Substitutions in a nanobody against a DUF2116 Zn-ribbon protein

The nanobody covered a patch of strands and adjoining loops in the C-terminal half of its target, a DUF2116 family Zn-ribbon domain-containing protein from Flavobacteriia. Valines and a tyrosine lay there among acidic side chains. All structures and binding effects here are model predictions, not experimental findings.

Target: MSSICKNCGTVIRGRVDKKYCDDSCRSSYHNNKYGDVTRTMRSTHRLLRRNWKILSHYYNNGATEVSYGLLHSEGFIPEYVTGVIVNESTVKYRCYEYTFEIDNEGCIHIDAGYEGY

Starting nanobody: QVQLQESGGGLVMTGGSLRLSCAVSGRTDSIKNVAWFRQAPGKEREFVSGMLLIYGVTYSADSVKDRFTISRDKTKNTVYLQMNSLKPEDTAVYYCAAKDWLNTRSINKPEGYSYWGQGTQVTVSS

Here is the predicted structure of the unmutated complex.
């Protein structure tokens, strides 16, 4: 009695309880099953880390008011944040220990600390 | 681009409820905030309630925050304003507004919003 590989669909020779041809087919099946989610998580983390590095650089060098255009040119994407603080009149975004606002002239105002949670 | 269509206004007794709808169409993927404003006769347009669409975070004027609730149906591209415990001072034309730019300040000011509906009348009688 023979079985069919879950990954490639080939007839498996040998014991009837085998589900895969070999370890390679088993790994490919599981990687395909979860690969899309894993890629999304890695991409999101990369963007969050980039935003963090940019905010950290400007804040720690004392440039706490910086044009959005400049930050965007360095790869800053303000939609990738770890938190949002909102009241009636303003939205404040959080990227780990940094917070930022964008004024009507397109300047980003950077602050630091975990206050406002 | 972006078109906004309000509906659901009408006449209601004090203490009653209404639900306003704002259908958003066109290039909706660029919209960052949707908000409700209102204008009573002889007064300036004032902020009521808004939503930051990417996160579903809501913000409301103090005068209505315990009576009005803003919500969204993503599948219909529609934003709602549920108005409860209505008072005569809530009588106004209600406008839906949307903005597509990144500013995070003055989200309660009409000047920050680029797209406007035609308005829907809400009248609260004694």
């Amino acid at each position: 009695m023979s079985s069919i590989c879950k990954n490639c669909g080939t007839v498996i020779r040998g014991r009837v309880d085998k589900k895969y041809c070999d370890d390679s087919c088993r790994s490919s099946y599981h990687n395909n099953k979860y690969g899309d989610v894993t890629r999304t998580m890695r991409s999101t983390h990369r963007l969050l880390r980039r935003n963090w590095k940019i905010l950290s650089h400007y804040y720690n060098n004392g440039a706490t008011e910086v044009s959005y255009g400049l930050l965007h040119s360095e790869g800053f994407i303000p939609e990738y944040v770890t938190g949002v603080i909102v009241n009636e009149s303003t939205v404040k975004y959080r990227c780990y220990e940094y917070t930022f606002e964008i004024d009507n002239e397109g300047c980003i105002h950077i602050d630091a600390g975990y206050e406002g949670y | 681009q972006v078109q906004l269509q309000e509906s659901g206004g009408g006449l209601v007794m004090t203490g009653g409820s209404l639900r306003l709808s704002c259908a958003v169409s066109g290039r909706t993927d660029s919209i960052k905030n949707v908000a409700w404003f209102r204008q009573a006769p002889g007064k300036e347009r004032e902020f009521v309630s808004g939503m930051l669409l990417i996160y579903g975070v809501t913000y409301s004027a103090d005068s209505v925050k315990d009576r009005f609730t803003i919500s969204r149906d993503k599948t219909k591209n529609t934003v709602y304003l549920q108005m409860n415990s209505l008072k005569p001072e809530d009588t106004a034309v209600y406008y839906c507004a949307a903005k597509d730019w990144l500013n995070t300040r003055s989200i309660n000011k009409p000047e920050g919003y680029s797209y406007w509906g035609q308005g829907t009348q809400v009248t609260v009688s004694s």

Numbering runs sequentially along each chain, without an antibody scheme. Residues belong to the nanobody unless marked as the target's. Each mutant was built on the working design, the best so far, which was initially the starting nanobody.

The first mutant combined Y59I in CDR2 with W101F and T104E in CDR3. Y59 had touched target V86 and W101 target N104, while T104 hydrogen-bonded to target V91 and I102 through both backbone and side chain. Of the two designs, the working design was by far the better predicted binder. The mutant had no reliable pose, perhaps because glutamate could not replace threonine's short hydroxyl.

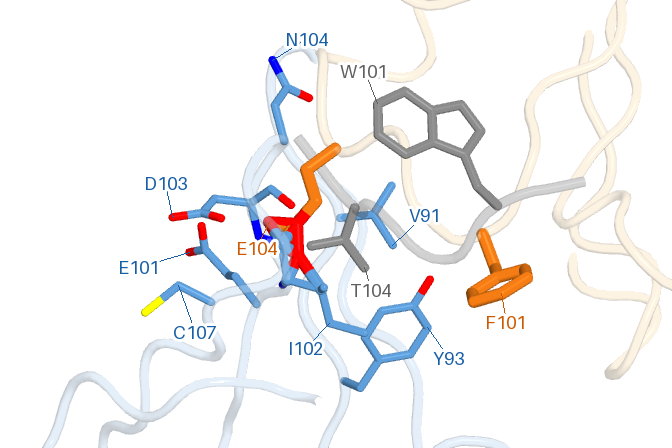
T104E and W101F near target V91, I102 and N104, with old side chains gray, new ones orange and target residues blue. Only one of the repeated predictions is pictured each time, with dashes for its possible hydrogen bonds; the text goes by what most predictions agree on, which may be fewer bonds.

Next came L52P, T58W and N108S. In CDR2, L52 had rested on target Y93 and T58 grazed target V86; CDR3's N108 lay against target E88 and S89. With these substitutions, predicted affinity fell sharply. No convincing complex emerged, and proline may have distorted CDR2.

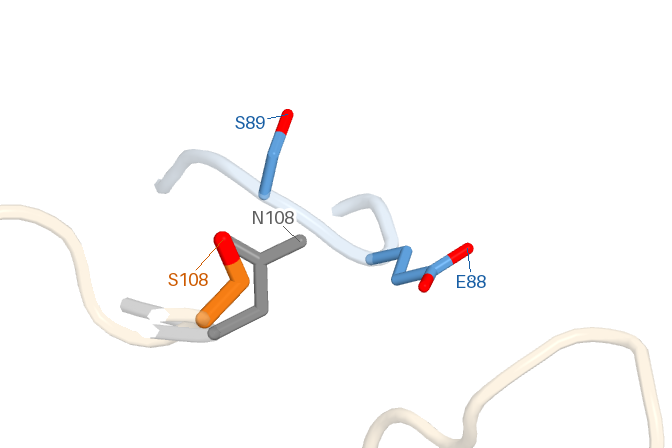
N108S beside target E88 and S89, overlaid on the earlier pose.

I54V and N108G shortened side chains that had met target E79 and target E88 and S89, respectively. Modelled binding weakened. The pose was uncertain, though both changes plausibly removed useful packing.

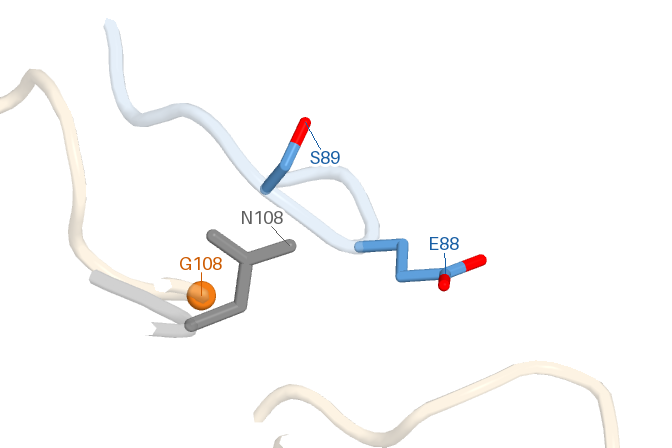
N108G with target E88 and S89.

T58V and T104R changed the light contact with target V86 and the hydroxyl bonded to the target's backbone. Adding them was expected to make binding much weaker. The model could not place this mutant confidently; arginine was probably too long for the threonine site.

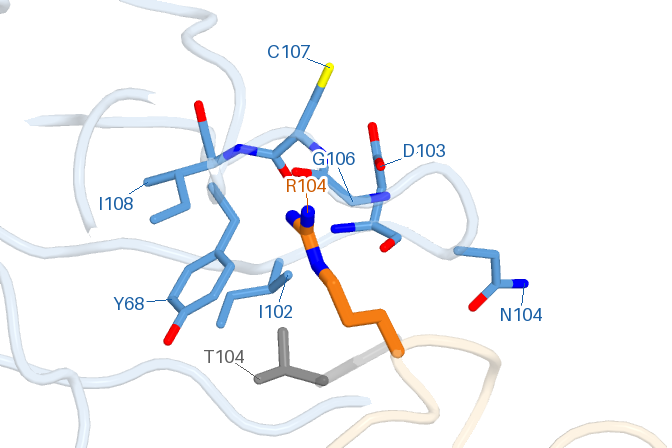
T104R near target Y68, I102 and N104, overlaid on the earlier pose.

Y55F was paired with T104S. Y55 had packed on target V81, V84 and Y93 and hydrogen-bonded to the backbone of target E79, while T104 also leaned on target Y93. Against the working design, the pair was predicted to bind more strongly, and it was carried forward. F55 lost the hydrogen bond but kept the packing. S104 retained its hydrogen bonds and lay against target E101 and I102, and L52 shifted from target Y93 to V91. The ring at 55 and hydroxyl at 104 seemed to be what mattered, though neither substitution could claim the gain alone.

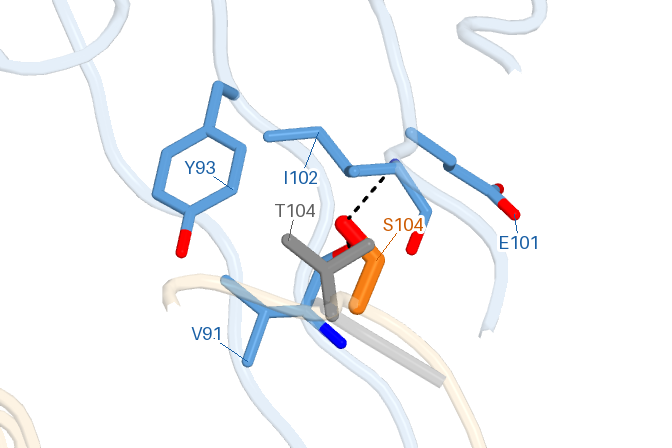
T104S among target V91, Y93, E101 and I102.

S104V, R105K and I107N altered three CDR3 contacts: serine's hydrogen bonds, a salt bridge to target E101, and packing on target S89, T90 and V91. The calculation suggested far poorer binding. No dependable pose resulted, possibly because valine lacked a hydroxyl and asparagine was too polar for isoleucine's place.

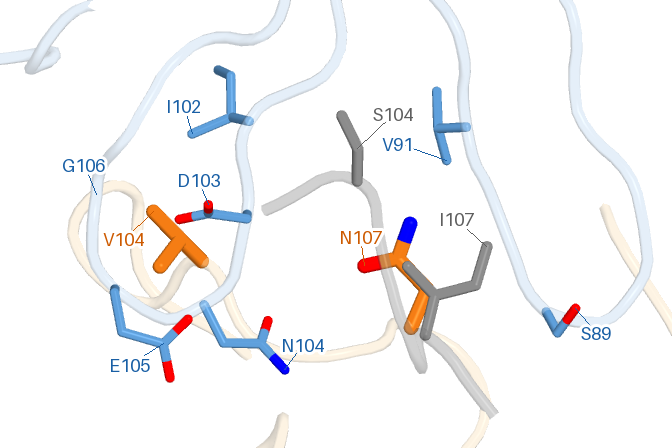
S104V and I107N near target S89, V91 and I102, overlaid on the earlier pose.

S104R and I107Q replaced the same hydrogen-bonding serine and packing isoleucine, leaving R105 alone. The working design was the much better predicted binder. The mutant's placement was unresolved, and long polar side chains may have suited neither site.

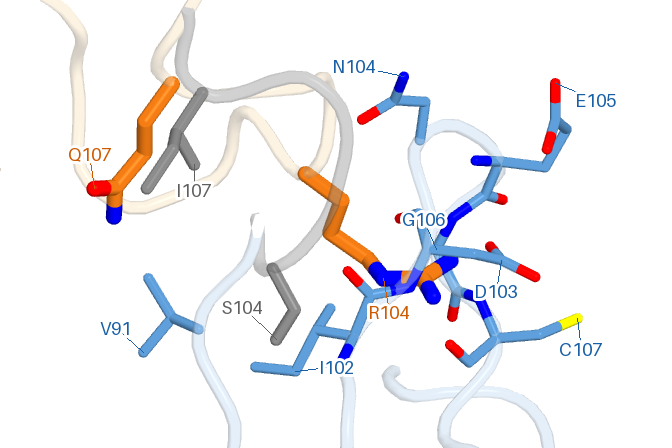
S104R and I107Q near target V91 and I102, overlaid on the earlier pose.

W101Y and L102M followed. By then W101 touched target I102 and G106, and L102 touched target P78 and E79. With this pair, computed affinity increased, making it the working design. Y101 had no lasting target contact, while M102 kept leucine's partners and added target Y93 and I102. Flexible methionine may have filled that space better, although the two effects were not separated.

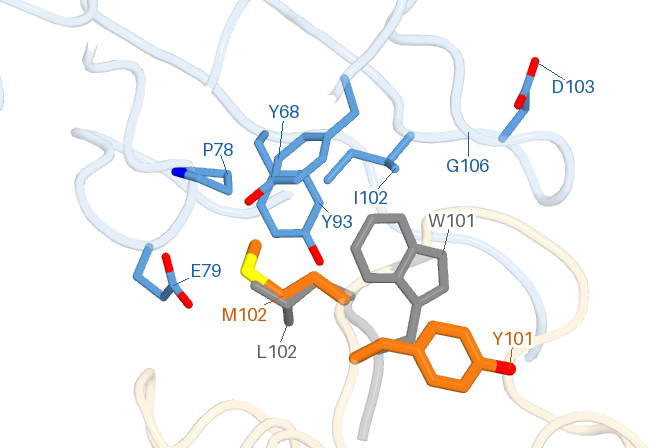
L102M and W101Y with target P78, E79, Y93 and I102.

L52G and S106Q changed a leucine resting on target V91 and a serine paired backbone to backbone with target S89. Predicted binding weakened greatly. There was no trustworthy pose to inspect, but glycine would have given up leucine's packing and could have loosened CDR2.

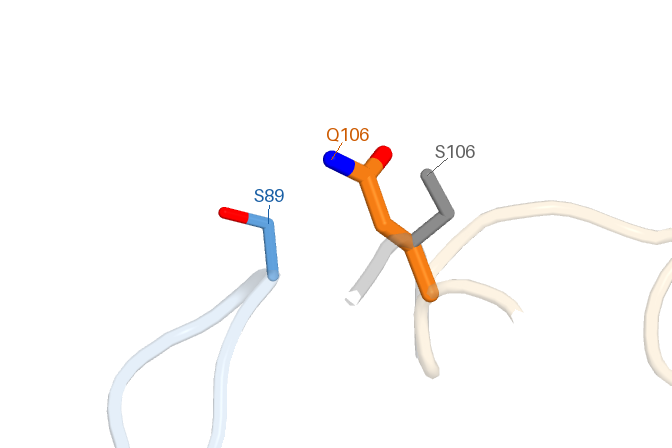
S106Q beside target S89, overlaid on the earlier pose.

Another mutant carried F55K, I107M and N108Y. F55 had covered target V81, V84 and Y93, while I107 and N108 lined target residues E88 through V91. Adding these was expected to make binding far weaker. No clear pose was found; a charged lysine on that hydrophobic patch was one likely cause.

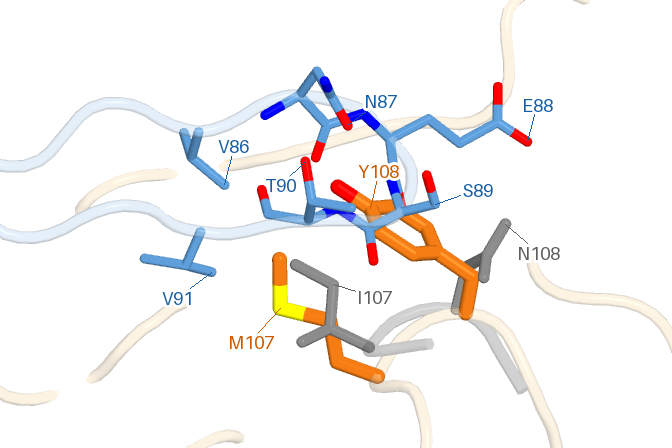
I107M and N108Y along target E88 to V91, overlaid on the earlier pose.

T58I and S104I put isoleucine in place of a threonine skimming target V86 and the serine bonded to target V91 and I102. Relative to the working design, modelled binding was much weaker. The complex was poorly defined, consistent with 104 needing a small hydroxyl.

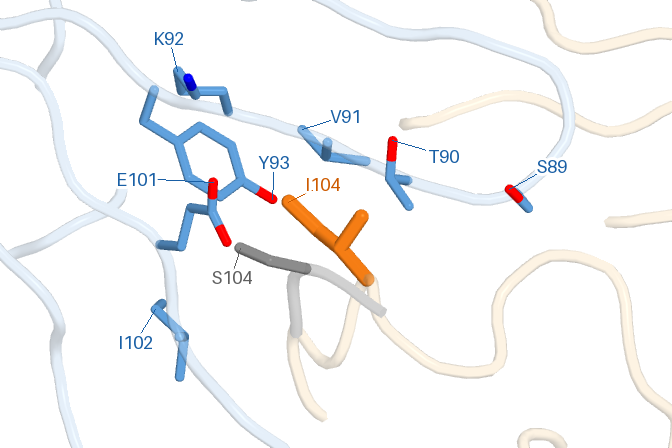
S104I near target V91, Y93 and I102, overlaid on the earlier pose.

I54Y and S104Q enlarged the residue touching target E79 and that same serine. The prediction pointed to far poorer binding. No firm pose emerged; glutamine, though polar, was probably too long to reproduce serine's bonds.

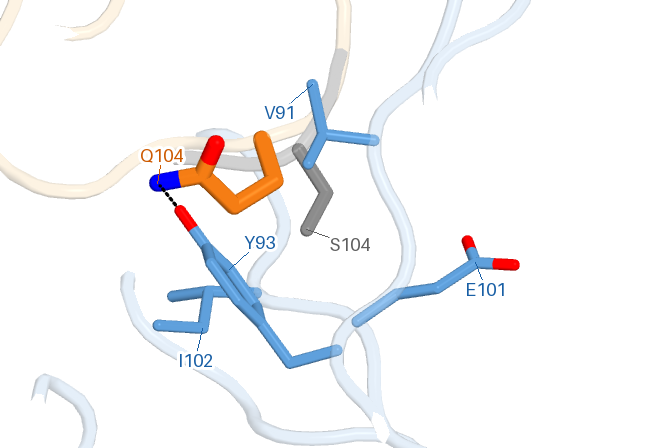
S104Q among target V91, Y93, E101 and I102.

N33R, I54R and Y59W came together. N33 in CDR1 had no persistent target contact, I54 touched target E79, and Y59 lay on target V86 and E88. Of the two designs, the mutant was the better predicted binder and became the working design. R33 still made no steady contact, W59 kept tyrosine's partners, and R54 added a hydrogen bond to the backbone of target E79. M102 and N108 also gained hydrogen bonds, to target Y93 and E88. Extra positive charge may have suited this acidic surface, but the credit could not be divided.

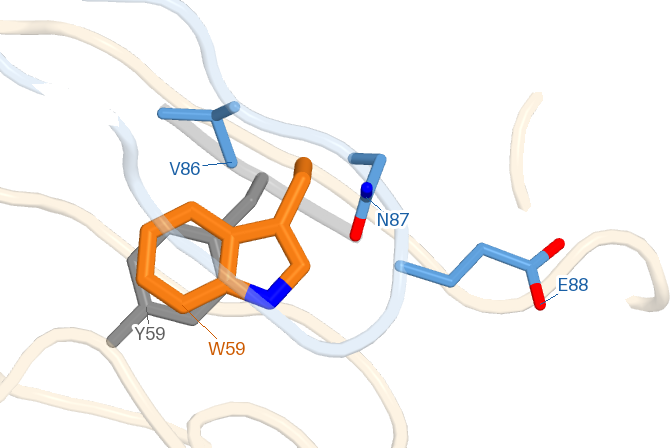
Y59W beside target V86, N87 and E88.

F55L, V57F and I107L exchanged hydrophobic residues. F55 had touched target V81, V84 and Y93, V57 target V84 and V86, and I107 target S89 through V91. With these changes, predicted affinity dropped steeply. F57 and L107 kept their predecessors' partners, but L55 reached only target V81, and R54 traded its hydrogen bond from target E79 to Y80. Losing the ring's coverage was the most visible explanation.

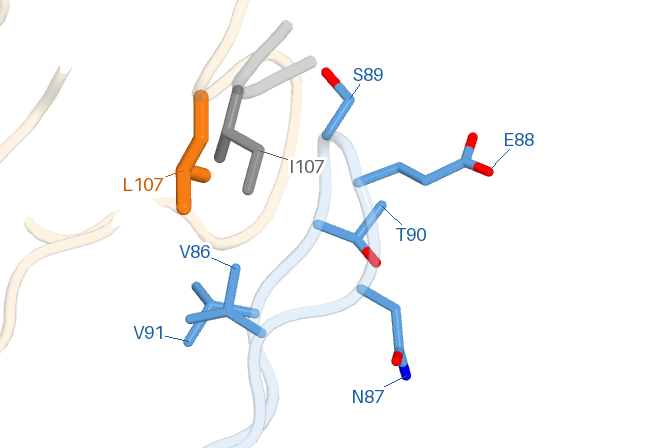
I107L beside target S89, T90 and V91.

R54Y and N108H replaced residues hydrogen-bonded to the backbone of target E79 and E88, respectively. Computed binding weakened. Both rings kept the packing but lost those bonds, and I107 lost its backbone pairing with target S89, so packing alone seemed insufficient.

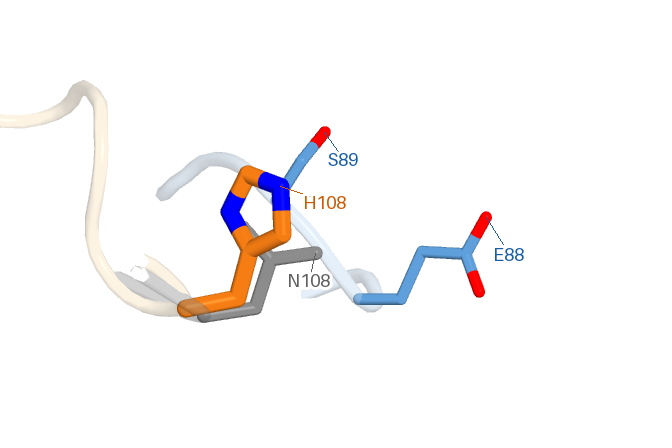
N108H with target E88 and S89.

L52T and S104T changed the leucine on target V91 and the serine bonded to target V91 and I102. Adding them was expected to make binding much weaker. No credible pose remained. Since threonine at 104 had fitted the starting design, suspicion fell more on losing L52.

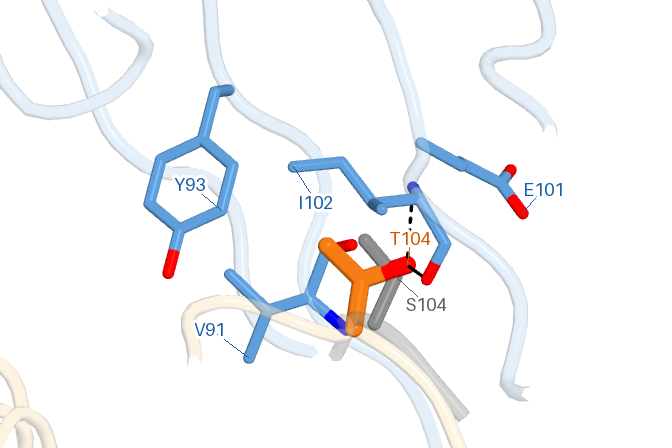
S104T among target V91, Y93, E101 and I102.

F55W, W59Y and S104K altered the rings on target V81, V84 and Y93 and on target V86 and E88, plus the hydrogen-bonding serine. Against the working design, predicted binding was far weaker. The pose was undetermined. Y59 had been accommodated earlier, so crowding by W55 or K104 seemed likelier.

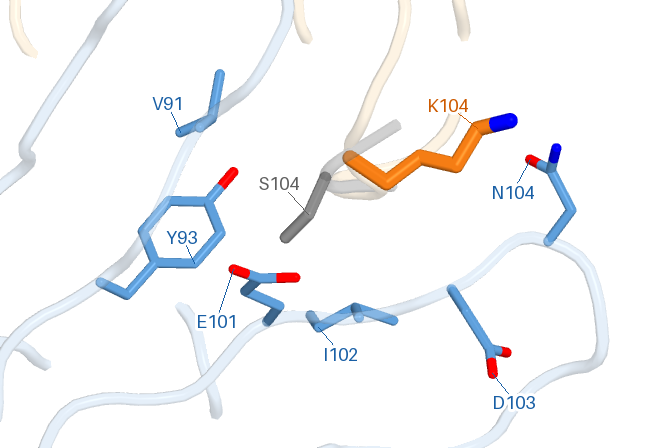
S104K near target V91, Y93, E101 and I102.

The best design overall carried N33R, I54R, Y55F, Y59W, W101Y, L102M and T104S. It had a confidently modelled interface and was predicted to bind far better than the start.

Final nanobody: QVQLQESGGGLVMTGGSLRLSCAVSGRTDSIKRVAWFRQAPGKEREFVSGMLLRFGVTWSADSVKDRFTISRDKTKNTVYLQMNSLKPEDTAVYYCAAKDYMNSRSINKPEGYSYWGQGTQVTVSS

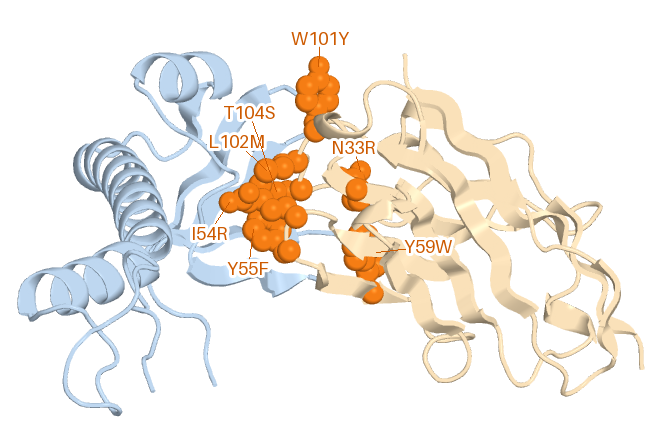
The final complex, with the target pale blue, the nanobody pale orange and substituted side chains as orange spheres.

For this target, the predictions favored CDR3 backbone pairing at 104, 106 and 107 with target S89, V91 and I102, including a small hydroxyl side chain at 104. Around that, they favored hydrophobic cover: L52 and I107 on target V91, F55 on target V81, V84 and Y93, V57 and an aromatic 59 on target V86, and M102 near target P78 and Y93. K32 and R105 supplied salt bridges to target E79 and E101, while R54 and N108 hydrogen-bonded to the target's loop backbone.

The predictions argued against long or hydroxyl-free residues at 104, losing leucine at 52, nonaromatic residues at 55, and replacing I107 or N108. Every mutant changed several positions, so these preferences remained inferences, best supported at 104.